User: Here is a 92-residue minibinder designed against a thioesterase. How does it sit on its target?

Starting design: GDDDDVEVRRARAEEEADDGRVAVASVEVRYNRRTGILRVRIDDLSFFFSSVLYYRRRRDDGSVDVTIVVSRSDADGRVLFRFSFSFSFPSS

Target: MARHVFRCPLRWGDMDAYGHVNNVLFLRYLEEARIDLMFRLADREGGGTFSGGSVVARHEIDYLRPLVHRYEPVAIETWVESINAASMTVRYEVKDEQAVYARAATVVVPYSLAEQRPRRITREERAFLERYRDEGAVVG

This is the structural model for those sequences.
Amino acid sequence: MARHVFRCPLRWGDMDAYGHVNNVLFLRYLEEARIDLMFRLADREGGGTFSGGSVVARHEIDYLRPLVHRYEPVAIETWVESINAASMTVRYEVKDEQAVYARAATVVVPYSLAEQRPRRITREERAFLERYRDEGAVVG
Amino acid sequence: GDDDDVEVRRARAEEEADDGRVAVASVEVRYNRRTGILRVRIDDLSFFFSSVLYYRRRRDDGSVDVTIVVSRSDADGRVLFRFSFSFSFPSS
Repeated sequence: MARHVFRCPLRWGDMDAYGHVNNVLFLRYLEEARIDLMFRLADREGGGTFSGGSVVARHEIDYLRPLVHRYEPVAIETWVESINAASMTVRYEVKDEQAVYARAATVVVPYSLAEQRPRRITREERAFLERYRDEGAVVG
Repeated sequence: GDDDDVEVRRARAEEEADDGRVAVASVEVRYNRRTGILRVRIDDLSFFFSSVLYYRRRRDDGSVDVTIVVSRSDADGRVLFRFSFSFSFPSS
């Protein structure tokens, strides 16, 4: 099982008026974790960088517990659930040793900025994504 | 059972944006009254939107309001276009 772990610092300024991480900024944290996997690790491991572009077709988020400010980073585990010819599903768990705060899924569509349309996943991209596929994880 | 405690709300919006593209999004919110767990699903059917805002408010009568805003912003963070979806889940 290969789940990527992104250690995400929380900033006091990211809290909403209720003392919780603002949901807009929450999705931004998930985006940073996905970018770390799909850009930084993919480049390092020979899978390309997906830098040609991608778009998000779907977000799905289960908010399980409020996440409030603290000084310790929260962990965002990120992995690939499924890979199709022209889309993939990325999964996330936002957690620490005490709790799982959220579970999420993002359906990502590779995109050609030059052609202004969706494109197929390359052989190199698929090989990289397969290394981060976790066969046991589902959003319940 | 657990399914008896789950309430579902759905909404869809579409509108022509200033640049002539048709913006389309749909939202589904599932609220489990027993556990308080909220599941939010947002489909950007037009591949148009760049951000999502969500918040939840518990009212004095025990009802729960959920607001979801999907928006497209420019490079400076100015909101260019938005849909707003509001749902209410009554108290038990």

Model: The predictions cannot place it reliably, so it has no contacts to trust. Every structure and outcome here is computed from modelled interfaces, and none is measured. Each round is compared with the current lead, which begins as this design.

User: What happens to binding if we go with R39S and D43W?

Model: Predicted binding gets weaker. The binder's third strand loses two charges, Arg39 and Asp43, and gains a small serine and a bulky tryptophan. Neither design has a dependable placement, and the two effects cannot be separated. Both changes are dropped.

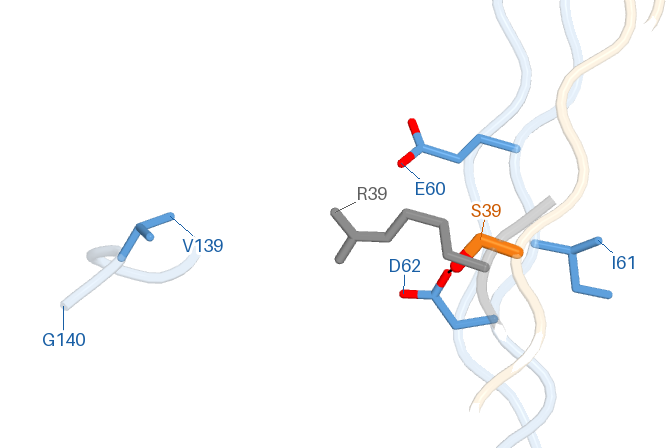
R39S with target Glu60, Ile61 and Asp62, showing the old side chain in gray, the new one in orange and target residues in blue. Here and below, any dashes link polar atoms that lie close in one sampled model; the discussion ignores those that don't recur across predictions.

User: True or false: the R41Y variant and the current lead bind about equally?

Model: False; the variant is predicted to bind worse. An aromatic ring replaces a positive charge on the third strand, but with both placements uncertain, no contact explains the loss. Arg41 stays.

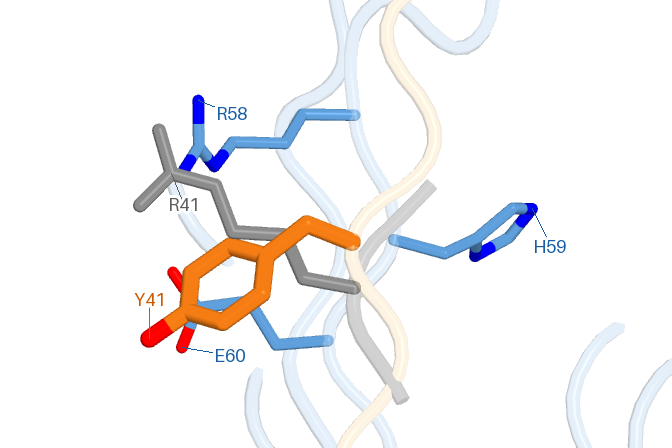
R41Y with target Arg58, His59 and Glu60.

User: Would D43E with L53N disrupt binding?

Model: No, modelled binding looks undisturbed. Binder position 43 stays acidic, while Leu53 on the fourth strand becomes polar. The binder still has no clear position, and neither change is kept.

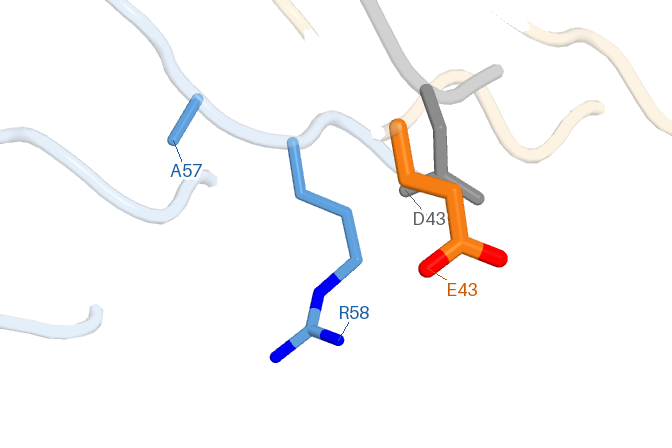
D43E with target Ala57 and Arg58.

User: Would you expect R39N with Y54L to help the binder engage?

Model: No, the pair is expected to hinder engagement. It removes a charge from the third strand and a ring from the fourth. Without a reliable placement, the cause is unclear, and the starting design remains the current lead.

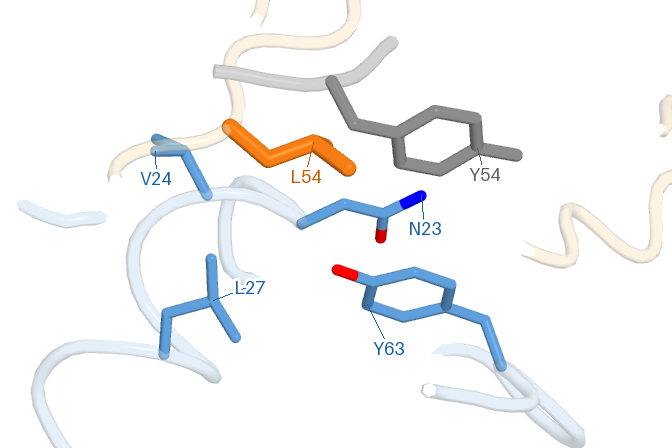
Y54L with target Asn23, Val24, Leu27 and Tyr63.

User: Say we put in R41D. Gain, loss, or no real change?

Model: A predicted loss, so it is dropped. Like tyrosine, aspartate removes the positive charge of binder Arg41. That charge may matter, though these uncertain models cannot identify a partner for it.

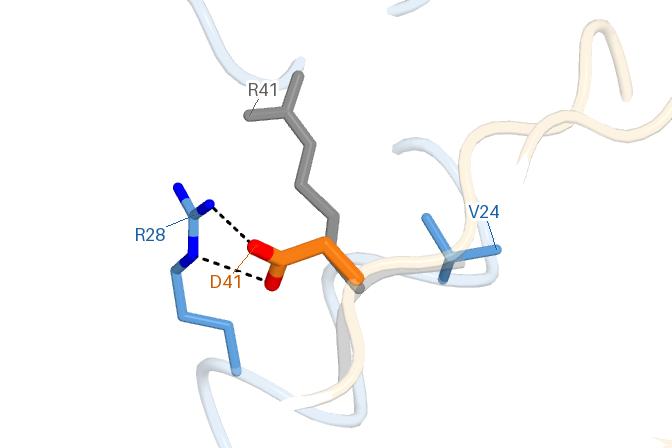
R41D with target Val24 and Arg28, the old binder overlaid on the new pose.

User: What happens with I42Q?

Model: Computed binding weakens. A polar amide replaces a branched, hydrophobic side chain of the kind strands favor. That could unsettle the third strand, but there are no dependable contacts to consult. Ile42 stays.

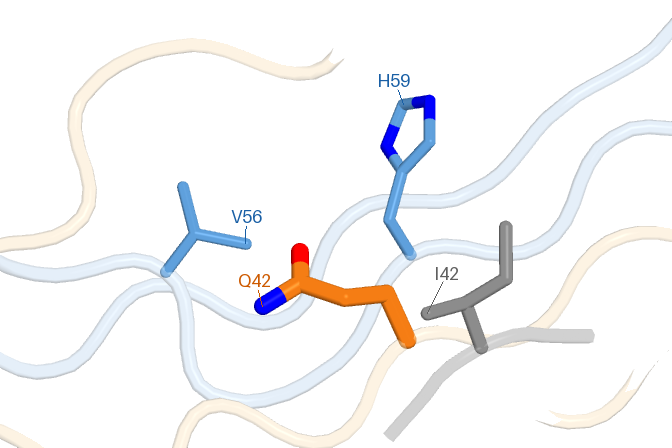
I42Q with target Val56 and His59.

User: Claim: D44S with F47H binds about as well as the current lead. True or false?

Model: True, they are predicted to bind about equally. The third strand loses an acid and the following loop gets a more polar ring. Placement remains unresolved, and neither change carries forward.

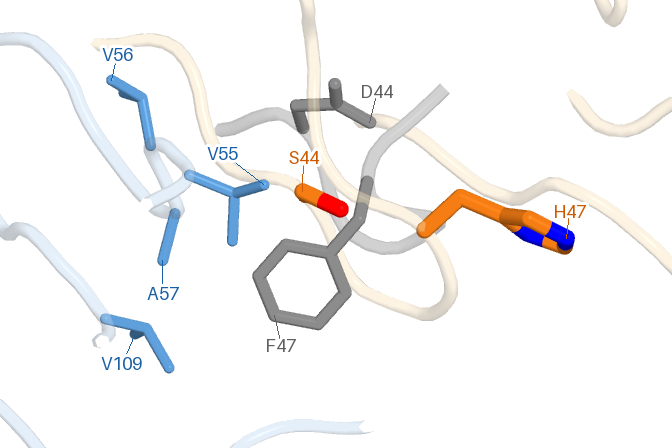
D44S and F47H with target Val55, Val56, Ala57 and Val109.

User: Would R56H disrupt binding?

Model: No, it enhances predicted binding and becomes the current lead. With Arg56, the binder had no settled position. Now it has one, in which His56 on the fourth strand rests against target Asn23 and hydrogen-bonds to it. A compact polar ring plausibly suits that neutral amide better than a long, charged arginine does.

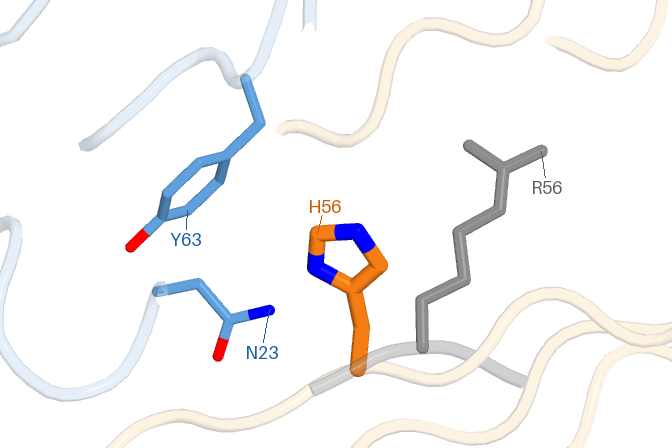
R56H with target Asn23 and Tyr63.

User: Should I42V help the binder engage?

Model: No, it is expected to hinder engagement and is dropped. Both residues make a backbone hydrogen bond with target His59. The variant even adds contacts, from binder Arg41 to target Glu60 and from binder Tyr54 to target Leu27 and Ile61, so the contacts do not explain why the shorter side chain fares worse.

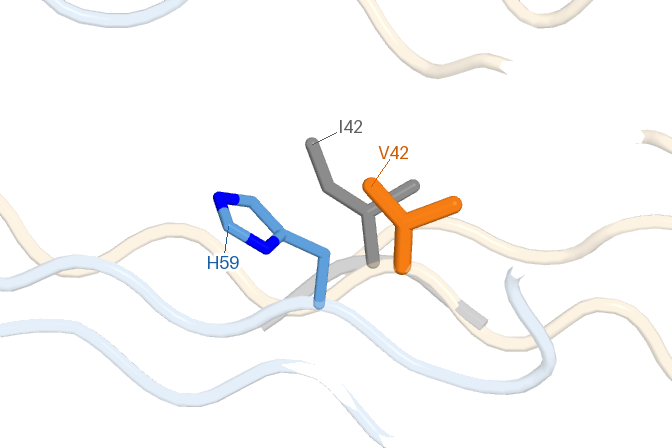
I42V with target His59.

User: Suppose we combine Y54L and R57H. Gain, loss, or no real change?

Model: A large predicted gain, and both join the current lead. On the fourth strand, Leu54 keeps the tyrosine's backbone hydrogen bond with target Val24 and its contact with Tyr63, but no longer lies against Asn23. Binder Arg57 only grazed target Tyr18, whereas His57 sits against it and forms a hydrogen bond. The new bond and the reduced bulk at 54 could each help, but this round isolates neither.

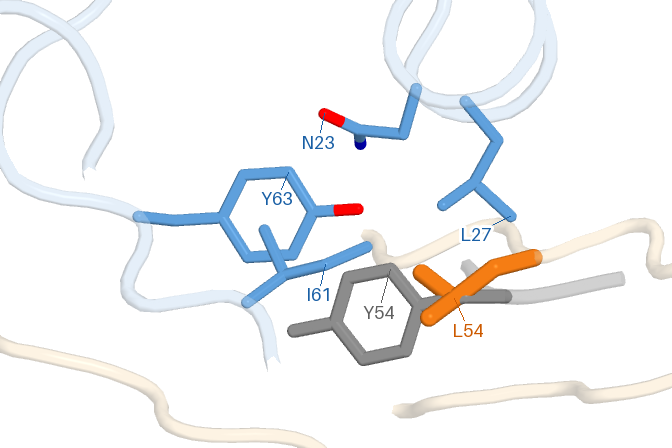
Y54L with target Asn23, Leu27, Ile61 and Tyr63.

User: What happens if we go with L54V?

Model: Modelled binding improves, making this the current lead. Binder Val54 gives up the backbone hydrogen bond with target Val24, but touches Leu27 as well as Tyr63. Binder Val52 also comes against target His59. A short, strand-favoring side chain may let the binder settle more snugly on this hydrophobic patch.

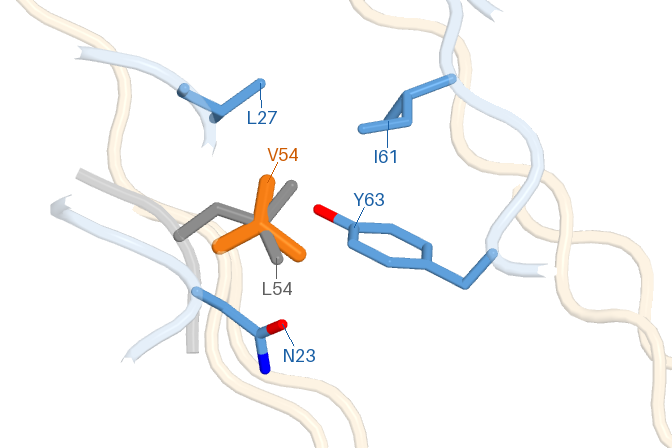
L54V with target Asn23, Leu27, Ile61 and Tyr63.

User: True or false: the L53V variant and the current lead bind about equally?

Model: True, according to the predictions. Either side chain lies against target Val24, so a smaller hydrophobic residue seems sufficient. The hydrogen bond from binder His57 to target Tyr18 disappears without an evident net cost, which cautions against giving it much weight. Leu53 stays.

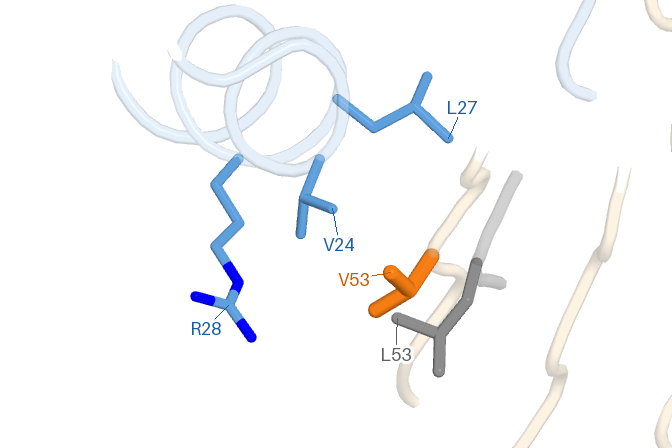
L53V with target Val24, Leu27 and Arg28.

User: Would D43Y with Y55S disrupt binding?

Model: Yes, predicted binding is severely disrupted. In the current lead, binder Asp43 forms a salt bridge with target Arg58, and binder Tyr55 leans on target Val24. With the charge and that ring both gone, the binder can no longer be placed reliably. Either change could be responsible, and both are dropped.

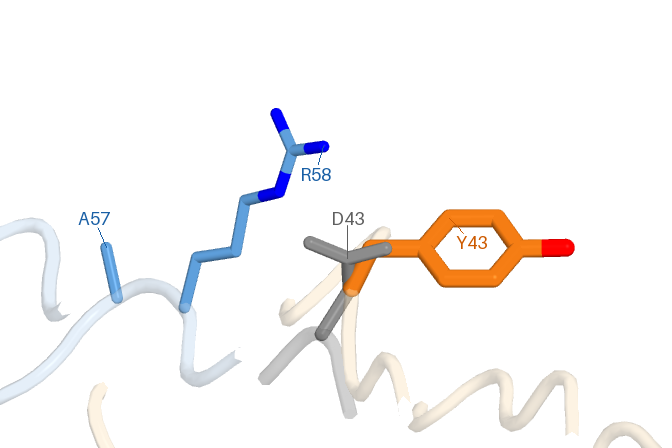
D43Y with target Ala57 and Arg58.

User: Would you expect L38Y to help?

Model: No, it is expected to hinder engagement greatly. On the third strand, Tyr38 keeps leucine's backbone hydrogen bond and packing with target Tyr63 and adds a hydrogen bond to Asn23. Binder Val40 also reaches Tyr63. However, binder His56 and His57 lose their packing against target Tyr63 and Tyr18, respectively, suggesting that the larger ring displaces the fourth strand. Leu38 stays.

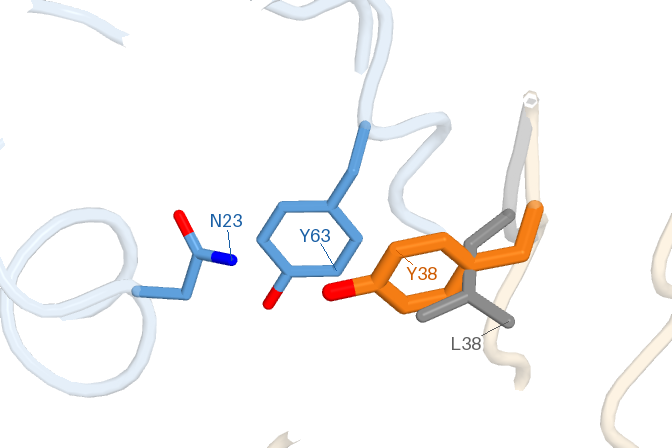
L38Y with target Asn23 and Tyr63.

User: Say we build in R41D and Y55M. Gain, loss, or no real change?

Model: A large computed loss, so neither is kept. Binder Arg41 forms a salt bridge with target Glu60 while lying near the positive Arg58. Asp41 reverses this, pairing with Arg58 but facing the negative Glu60. Binder Met55 only brushes target Asn22, Asn23 and Val24, where Tyr55 sat against Val24. New contacts, a salt bridge from binder Arg39 to target Glu60 and packing of binder Val40 against target Tyr63, do not compensate. Poorer charge matching, looser packing or both may be at work.

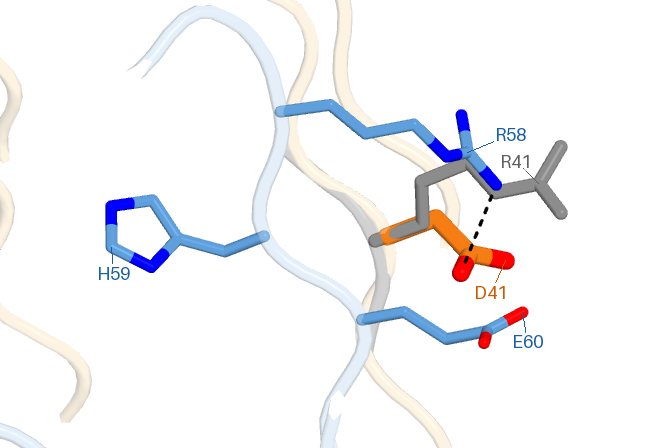
R41D with target Arg58, His59 and Glu60.

User: What happens with D43Y alone?

Model: Predicted binding gets far weaker. Binder Asp43 had its salt bridge to target Arg58, while the Tyr43 variant has no dependable placement. This change is therefore damaging even without Y55S, probably because a bulky, neutral ring cannot replace the charge pair. Asp43 stays.

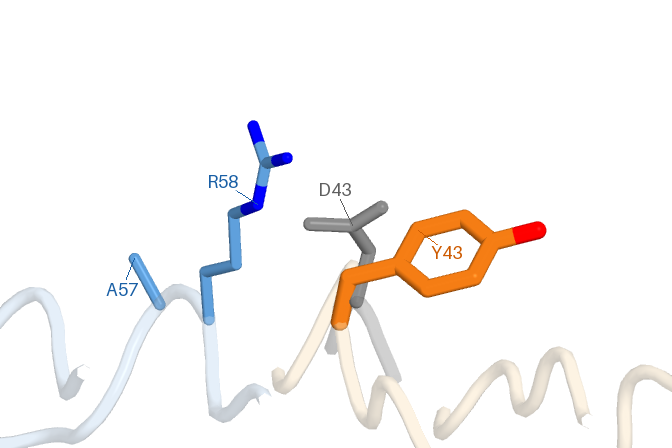
D43Y on its own, with target Ala57 and Arg58.

User: Claim: the V54F variant matches the current lead. True or false?

Model: False; it is predicted to bind far worse and is dropped. Phe54 touches target Leu27 and Tyr63, as valine does, and regains the backbone hydrogen bond with Val24. Binder Arg41, however, loses its packing against target Glu60. The ring may be large enough to shift the neighboring strand.

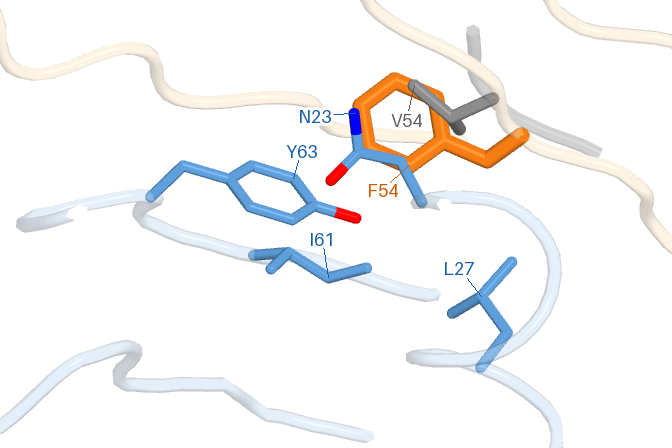
V54F with target Asn23, Leu27, Ile61 and Tyr63.

User: Would V54M disrupt binding?

Model: Yes, modelled binding falls sharply, so Val54 stays. Met54 retains the contacts with target Leu27 and Tyr63, adding Ile61 and the backbone hydrogen bond with Val24. Again, binder Arg41 stops packing against target Glu60. A compact fit at 54 seems to matter more than reaching additional neighbors.

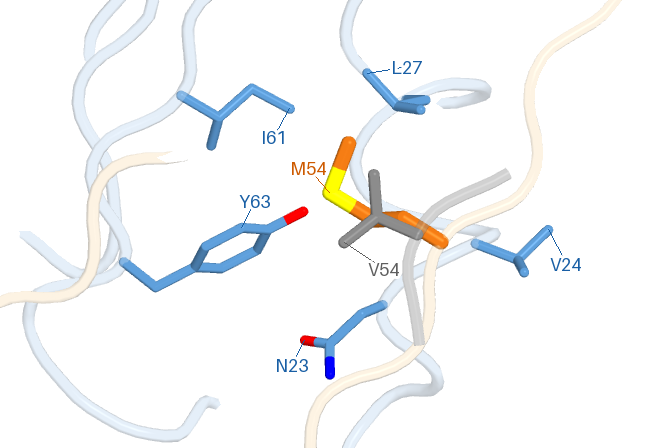
V54M with target Asn23, Val24, Leu27, Ile61 and Tyr63.

User: Which design comes out best overall?

Model: The one carrying Y54V, R56H and R57H relative to the start. It is predicted to bind far better than the starting design, with a confidently modelled interface.

Final design: GDDDDVEVRRARAEEEADDGRVAVASVEVRYNRRTGILRVRIDDLSFFFSSVLVYHHRRDDGSVDVTIVVSRSDADGRVLFRFSFSFSFPSS

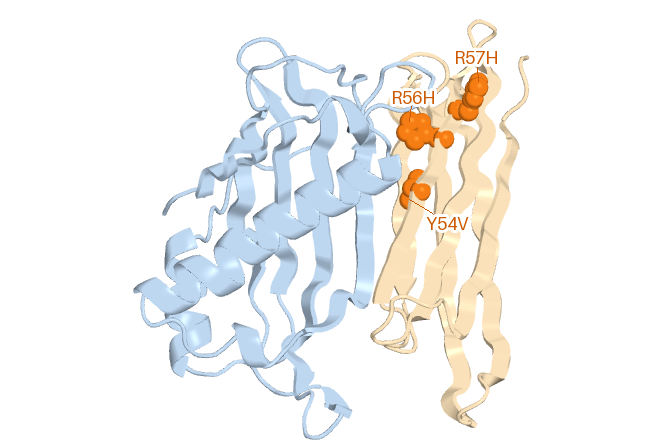
The final complex, with the target in pale blue, the binder in pale orange and the side chains that differ from the start as orange spheres.

User: What does this target want from a binder?

Model: The predictions favor a strand paired alongside the target's own, with binder Leu38, Val40, Ile42 and Asp44 making backbone hydrogen bonds to target Tyr63, Ile61, His59 and Ala57, respectively. Complementary charges line that pairing: binder Arg39 meets target Asp62, Arg41 meets Glu60, and Asp43 meets Arg58. In the adjoining loop, binder Phe47 covers target Val55, Ala57, Val109 and Pro118.

On the binder's fourth strand, they favor a small, branched valine at 54 against target Leu27 and Tyr63, and compact polar histidines at 56 and 57 facing target Asn23 and Tyr18. Target Val24 is covered by binder Tyr55 and by either leucine or valine at 53.

They argue against tyrosine at binder positions 38 and 43, phenylalanine or methionine at 54, valine or glutamine at 42, and removing the positive charge at 41. Several of these changes add local contacts yet weaken predicted binding, so each side chain is best judged by how the whole interface fits around it.